Engineer: The target is a bacterial HPF/RaiA family ribosome-associated protein: MKVQINTDNHVQHDESLTRHVESAVASALDRFGDQVTRVEVHVRDKNGGKTGGNDKHCMMEARLEGLPPMTASEDADSVASAVSGAARKLQRVLDHALGRLTH

The starting antibody Fv, numbered sequentially along each chain, is: VH: QVQLVQSGAEVKKPGASVKVSCKASGYTFSKSAIHWVRQAPGQGLEWMGWISLRLGLTNYAQKVQGRVTMTADTSTSTAYMDLRSLRSDDTAVYYCAREYENRGMDVWGQGTTVTVSS VL: DIVMTQTPLSLSVTPGQPASISCKSSQSLSQGYGKLYLYWYLQKPGQPPQLLIYENTNRASGVPDRFSGSGSGTDFTLKISRVEAEDVGIYYCMQIFQFPFTFGQGTKVEIK

This is the structural model for those sequences.
Amino acid sequence: MKVQINTDNHVQHDESLTRHVESAVASALDRFGDQVTRVEVHVRDKNGGKTGGNDKHCMMEARLEGLPPMTASEDADSVASAVSGAARKLQRVLDHALGRLTH
Amino acid sequence: QVQLVQSGAEVKKPGASVKVSCKASGYTFSKSAIHWVRQAPGQGLEWMGWISLRLGLTNYAQKVQGRVTMTADTSTSTAYMDLRSLRSDDTAVYYCAREYENRGMDVWGQGTTVTVSS
Amino acid sequence: DIVMTQTPLSLSVTPGQPASISCKSSQSLSQGYGKLYLYWYLQKPGQPPQLLIYENTNRASGVPDRFSGSGSGTDFTLKISRVEAEDVGIYYCMQIFQFPFTFGQGTKVEIK
């Protein structure tokens, strides 16, 4: 699967972020094999870099052949936690969609 | 060359069933989805549903839910659309179309005319 | 269901002139960041539909660069920079943002 990462002006898009996102997506979505063709990841700071709890936002969008886009999001105190949370929620969204559509 | 070839025209009476075939060639059938789209005479396009071979899933439009079954045979690279309890307003051209690599319906069959009349 | 509304329903164009077709969705076709799941098809007289534009802005293979898609959220436009005789037919927008997938009513383009 292809992983695309997008950040706003207040989130540092560096190699550490890239490795964390790719690891979180792989861990959450590996069980779906090649059914997931692309994941888009969007990370932003809701407060524009200002101090405040729960101000990091991650949204993930998965594409599976023929399905509508499947999405999940998470707010957290850190980018790492927002990313990990969104990935776990996306896994549950996909489990439900694939379980509900089979049969 | 990627190609979808559909079965021939059908004339049916109300209450009957029709099964349209769509044979694929020139690509990896099992990695695609097949959409079914119909067009009543002089009308626009109506999505009926799809079968995703990669995912092993189907989804049907509510208007035809309960009357339609979409299947595929990967050994013959052929998709099927079975529409039951036909009504006069099911008279249409029925198209199959593949979706591959999430690029929409990029290859279409030639269409199958189904006429439902008493 | 997402309703797709096209305007105009019919368009008569002098050869070589531009044409523009509007498509409006009853709800957003984007999650705010991602791609716009809006597609354009052309059905030439007596032919099955053919894909022109996928994901709002990408031309399908073999589609001339005189065709372009644009738009946001709920408002989408297909533009033909210079209409040619081969462009005659019915243009449909379609969404794949959620089930059931839905088409607009179609826009018939003719040469006058």

Analyst: Every structure and outcome here comes from computation, and none from measurement.

Engineer: What does VH S52N do in CDR-H2?

Analyst: Predicted affinity is higher, and this becomes the parent. Serine and asparagine both hydrogen-bond to the backbone of target E65. Elsewhere, VL K35 is no longer near the like-charged target R38, but the contacts give no clear explanation.

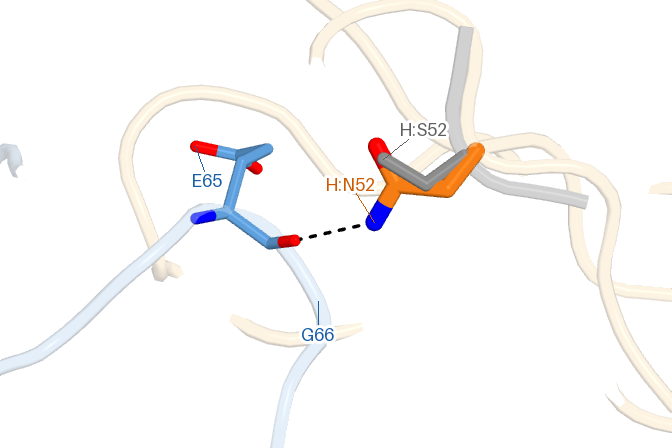
VH S52N beside target E65 and G66, with the old side chain gray, the new one orange and target residues blue. Throughout, dashed lines are the polar contacts of just the one model drawn; only those that persist from model to model count as bonds in the text.

Engineer: How about VH R54L in CDR-H2 with VH N102G in CDR-H3?

Analyst: That is a large predicted loss. In the parent, VH R54 forms a salt bridge with target E65 and hydrogen-bonds to the D34 backbone, while VH N102 hydrogen-bonds to target T37, R63 and, through its own backbone, E65. Neither replacement has a polar side chain, but the variant cannot be placed reliably on the target, and the two effects cannot be separated.

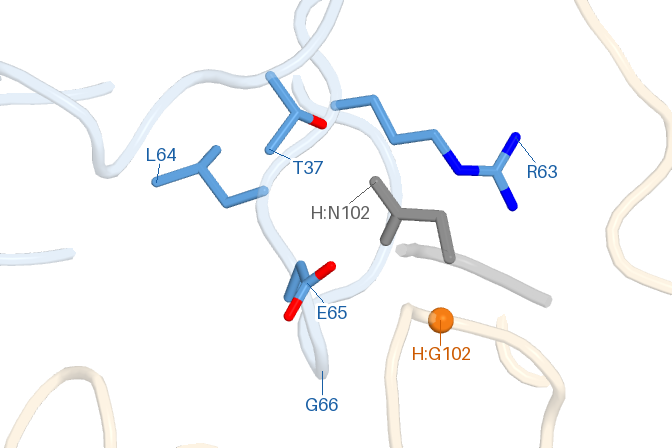
VH N102G with target T37 and R63 through G66.

Engineer: And VH N102A alone?

Analyst: It is predicted to be harmful. Alanine still rests against target R63, and its backbone hydrogen-bonds to R63 and E65, but the bond to target T37 disappears. A methyl group may be too small to fill this site.

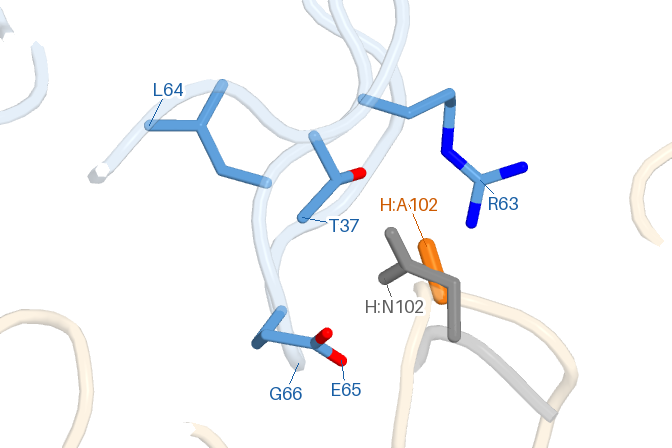
VH N102A near target T37 and R63 through G66.

Engineer: What happens with VH N102D?

Analyst: Predicted affinity is lower. Aspartate gains a salt bridge with target R63, yet loses the hydrogen bonds to target T37 and E65. It also puts a negative charge beside that glutamate, which may offset the new attraction.

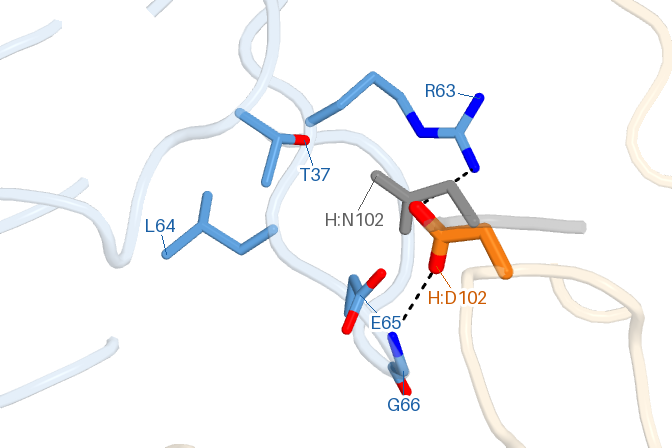
VH N102D alongside target T37 and R63 through G66.

Engineer: Suppose VH N102G comes with VL F97G in CDR-L3?

Analyst: The pair is computed to be strongly unfavorable. It removes the asparagine that bonds to target T37 and R63, and the ring lying against target P69. Glycines could also loosen both loops, though there is no dependable model of this complex to show what changes.

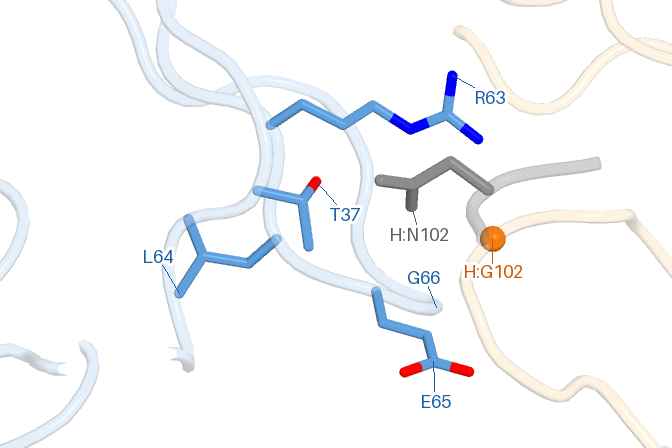
VH N102G amid target T37 and R63 through G66.

Engineer: What about VL F97V by itself?

Analyst: This is a predicted gain, and it carries forward. Phenylalanine sits against target P69, whereas valine only grazes P68 and P69. The ring appears dispensable, but the contacts do not explain why the smaller residue does better.

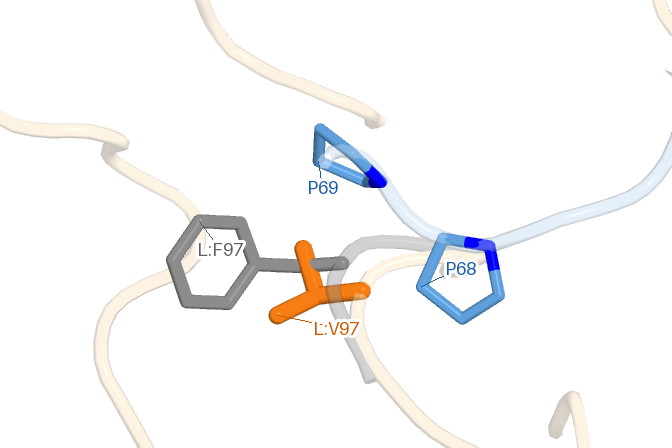
VL F97V beside target P68 and P69.

Engineer: How does VH E99S in CDR-H3 fare with VL F101L in CDR-L3?

Analyst: Predicted affinity is much lower. Serine replaces a like-charge approach to target E65 with a hydrogen bond, which looks attractive. However, leucine loses the ring's contact with target P68, VH W50 stops packing against target G66, and VL Y37 loses a hydrogen bond to target R38. Those losses may dominate, though neither mutation is isolated.

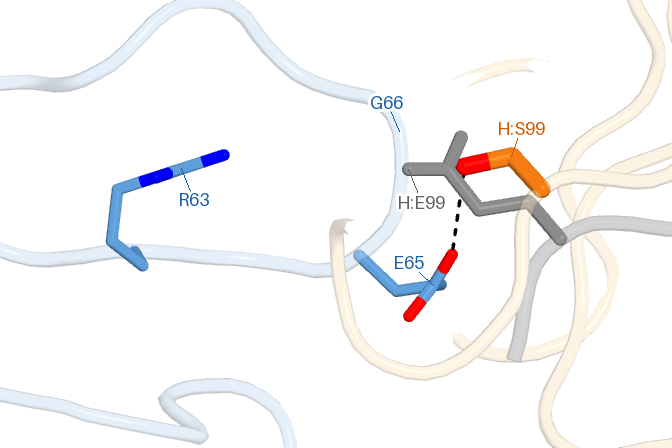
VH E99S with target R63, E65 and G66.

Engineer: What does VH R54K change?

Analyst: It is predicted to be harmless, with no real gain, so the parent stays. Lysine still lies against target E65 but gives up the salt bridge and the bond to the target D34 backbone. VH N102 picks up a bond to the target G66 backbone. Either that compensates, or arginine's polar contacts contribute little.

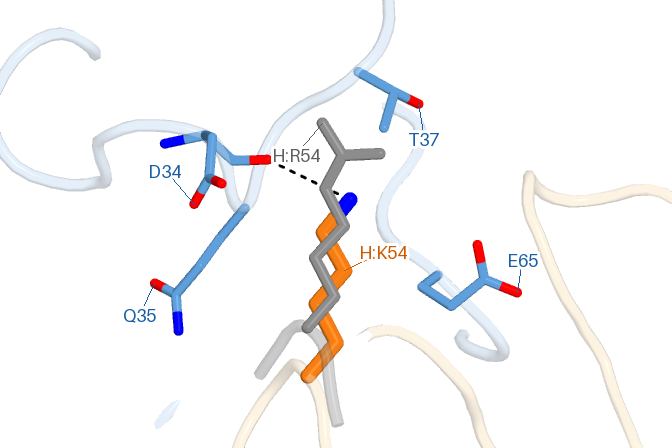
VH R54K near target D34, Q35, T37 and E65.

Engineer: And VL I96E in CDR-L3?

Analyst: It is expected to reduce affinity sharply. Isoleucine only brushes target R63, P68 and P69. The new glutamate forms a salt bridge with target R63, as does VH E99, so the contacts alone would suggest a benefit. Perhaps isoleucine's shape supports the loop, or the charge is costly to shield from water.

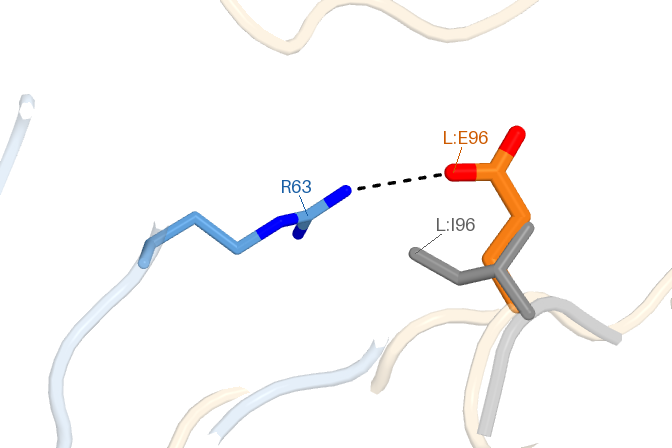
VL I96E beside target R63.

Engineer: This round combines VH N102L with VL Y33Q in CDR-L1. What is the result?

Analyst: Predicted affinity is about the same, and neither is kept. Leucine preserves the backbone bond to target E65 and nestles against T37, R38, R63 and E65. Glutamine only skims target H42, where tyrosine contacts H42 and M59 and hydrogen-bonds to H57. VH R54 also gains a bond to target T37, and VH E99 a salt bridge with target R63. Gains and losses may cancel, or both mutations may matter little.

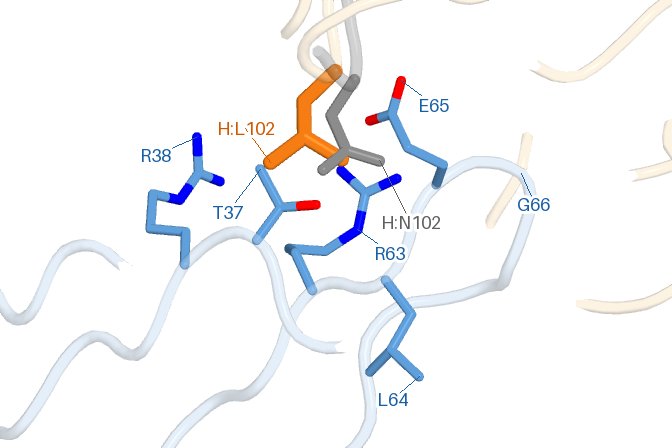
VH N102L with target T37, R38 and R63 through G66.

Engineer: What about VL Q31N and VL G32E, both in CDR-L1?

Analyst: Together they are expected to enhance affinity, and both join the parent. Where glycine has no stable contact, glutamate forms a salt bridge with target R44, hydrogen-bonds to H57 and lies against H57 and M59. VL N31 trades glutamine's contact with target P69 for a light touch on M59 and E61. Nearby, VL K35 gains a salt bridge with target E61, while some contacts with target R38 and R63 fade. The new glutamate plausibly drives the gain, but no variant separates the two.

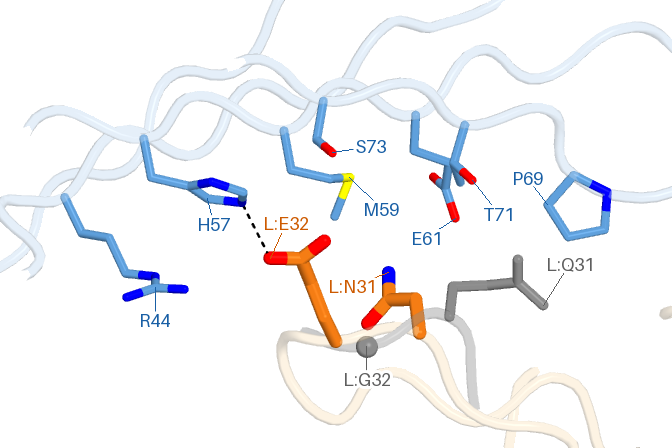
VL G32E and Q31N among target R44, H57, M59, E61, P69, T71 and S73.

Engineer: How does VH N102D behave in this parent?

Analyst: It is computed to be unfavorable. Here aspartate keeps the bond to target T37 and forms a salt bridge with target R38, but loses the bonds to target L64 and E65. The VH Y100 backbone also lets go of that glutamate. In both parents, an acid here seems to disturb how CDR-H3 holds target E65.

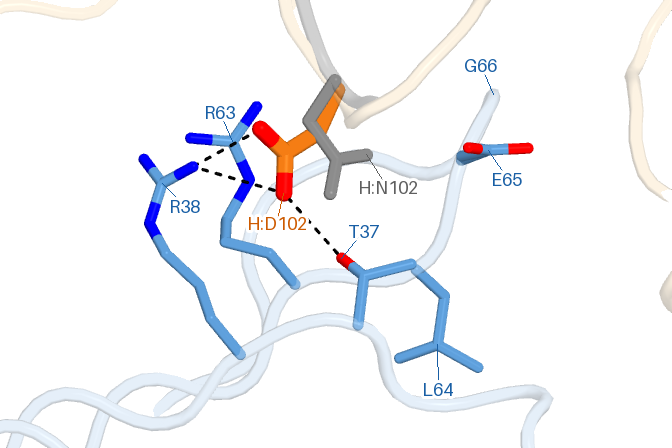
VH N102D near target T37, R38 and R63 through G66.

Engineer: What does VH S32G do in CDR-H1?

Analyst: It brings a predicted loss. Both residues make only marginal contact with target E65, so the interface offers no explanation. Glycine might make the loop too flexible.

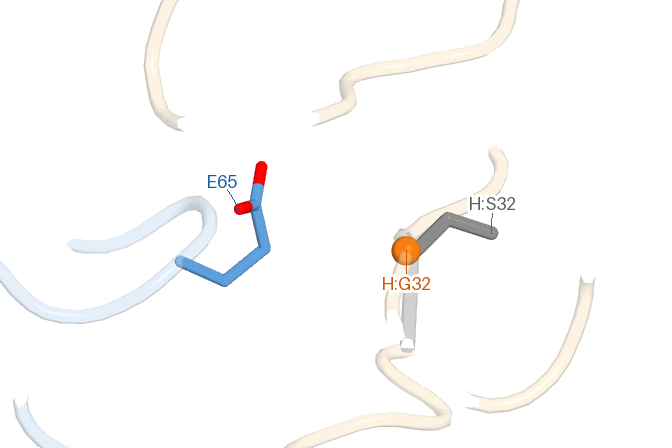
VH S32G beside target E65.

Engineer: And VH K31N in CDR-H1 with VL I96M?

Analyst: They are predicted to be very harmful. Faint contacts vanish between VH position 31 and target D34, and between VL position 96 and target R63. Meanwhile VL N31 gains a bond to target E61, and VL Y37 meets target R63. None of this explains so large a drop. A structural role for VL I96 would fit both of its replacements, but VH K31N may contribute.

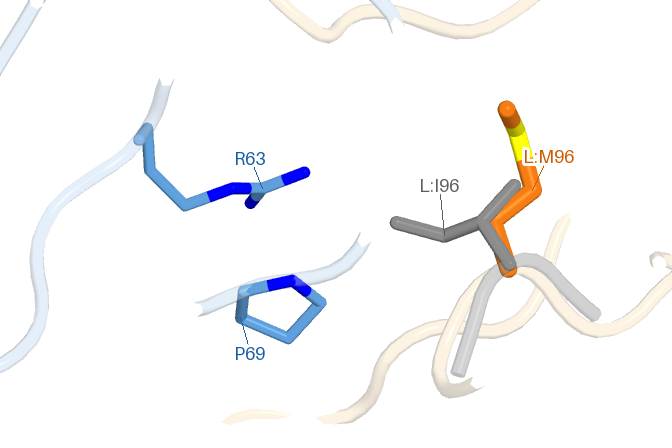
VL I96M with target R63 and P69.

Engineer: What comes of VH E99H with VH N102Q?

Analyst: Predicted affinity is lower. Histidine removes the negative charge near target E65, contacts E65 and G66, and bonds to the G66 backbone. Glutamine leans on target R38 but loses asparagine's bonds to T37, L64 and E65. VH R54 and VH Y100 also lose contact with target E65. That looser hold may outweigh the additions, including a salt bridge from VH K31 to target D34.

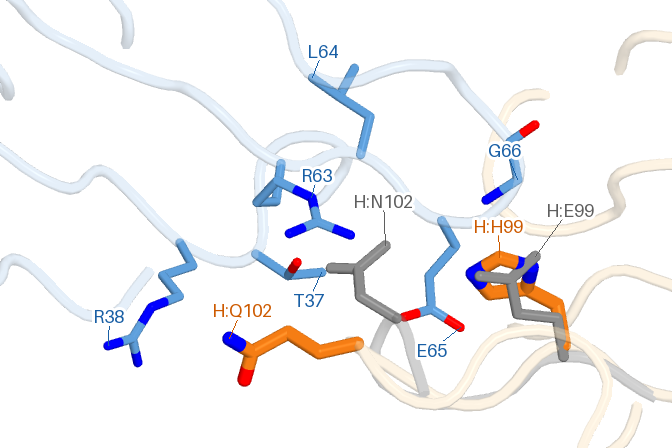
VH N102Q and E99H amid target T37, R38 and R63 through G66.

Engineer: Which design ranks best overall?

Analyst: The one carrying VH S52N with VL Q31N, G32E and F97V, whose predicted affinity is much higher than the start's: VH: QVQLVQSGAEVKKPGASVKVSCKASGYTFSKSAIHWVRQAPGQGLEWMGWINLRLGLTNYAQKVQGRVTMTADTSTSTAYMDLRSLRSDDTAVYYCAREYENRGMDVWGQGTTVTVSS VL: DIVMTQTPLSLSVTPGQPASISCKSSQSLSNEYGKLYLYWYLQKPGQPPQLLIYENTNRASGVPDRFSGSGSGTDFTLKISRVEAEDVGIYYCMQIVQFPFTFGQGTKVEIK

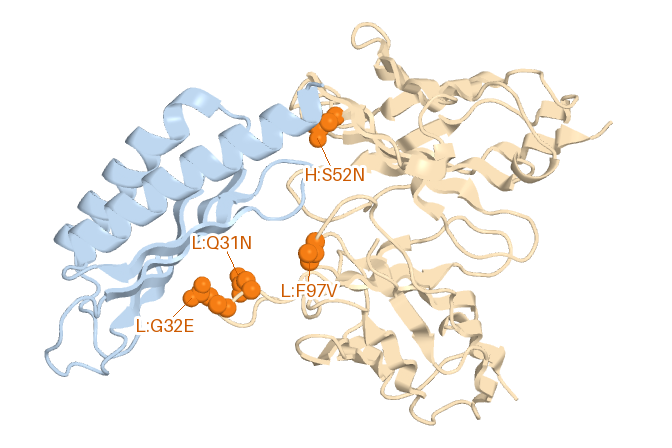
The whole final complex, with the target pale blue, the binder pale orange and side chains that differ from the start as orange spheres.

Engineer: What does this target want from a binder?

Analyst: The predictions favor a close hold on the target loop from L64 to P69. The backbone of VH residues 100 to 102 bonds to target E65, while VH N52 and W50 bond to the target backbone. Neutral asparagine suits VH position 102, and either arginine or lysine serves at VH 54. Hydrophobic VH W50 and L55, with VL F99 and F101, cover target L67 and P68, and VH L57 reaches the target helix at L101.

On the target's strands, the predictions favor complementary charges: VL E32 for target R44, VL E55 for target R38 and R63, and VL K35 for target E40 and E61. VL Y33 and Y37 add packing and hydrogen bonds. At VL 97, valine is preferred to phenylalanine.

They disfavor alanine or aspartate at VH 102, glycine at VH 32 and glutamate at VL 96. Replacing VH E99 or VL F101 also looks risky, though that evidence comes only from paired mutations. A new salt bridge does not ensure a predicted gain, and a residue that scarcely meets the target can still matter.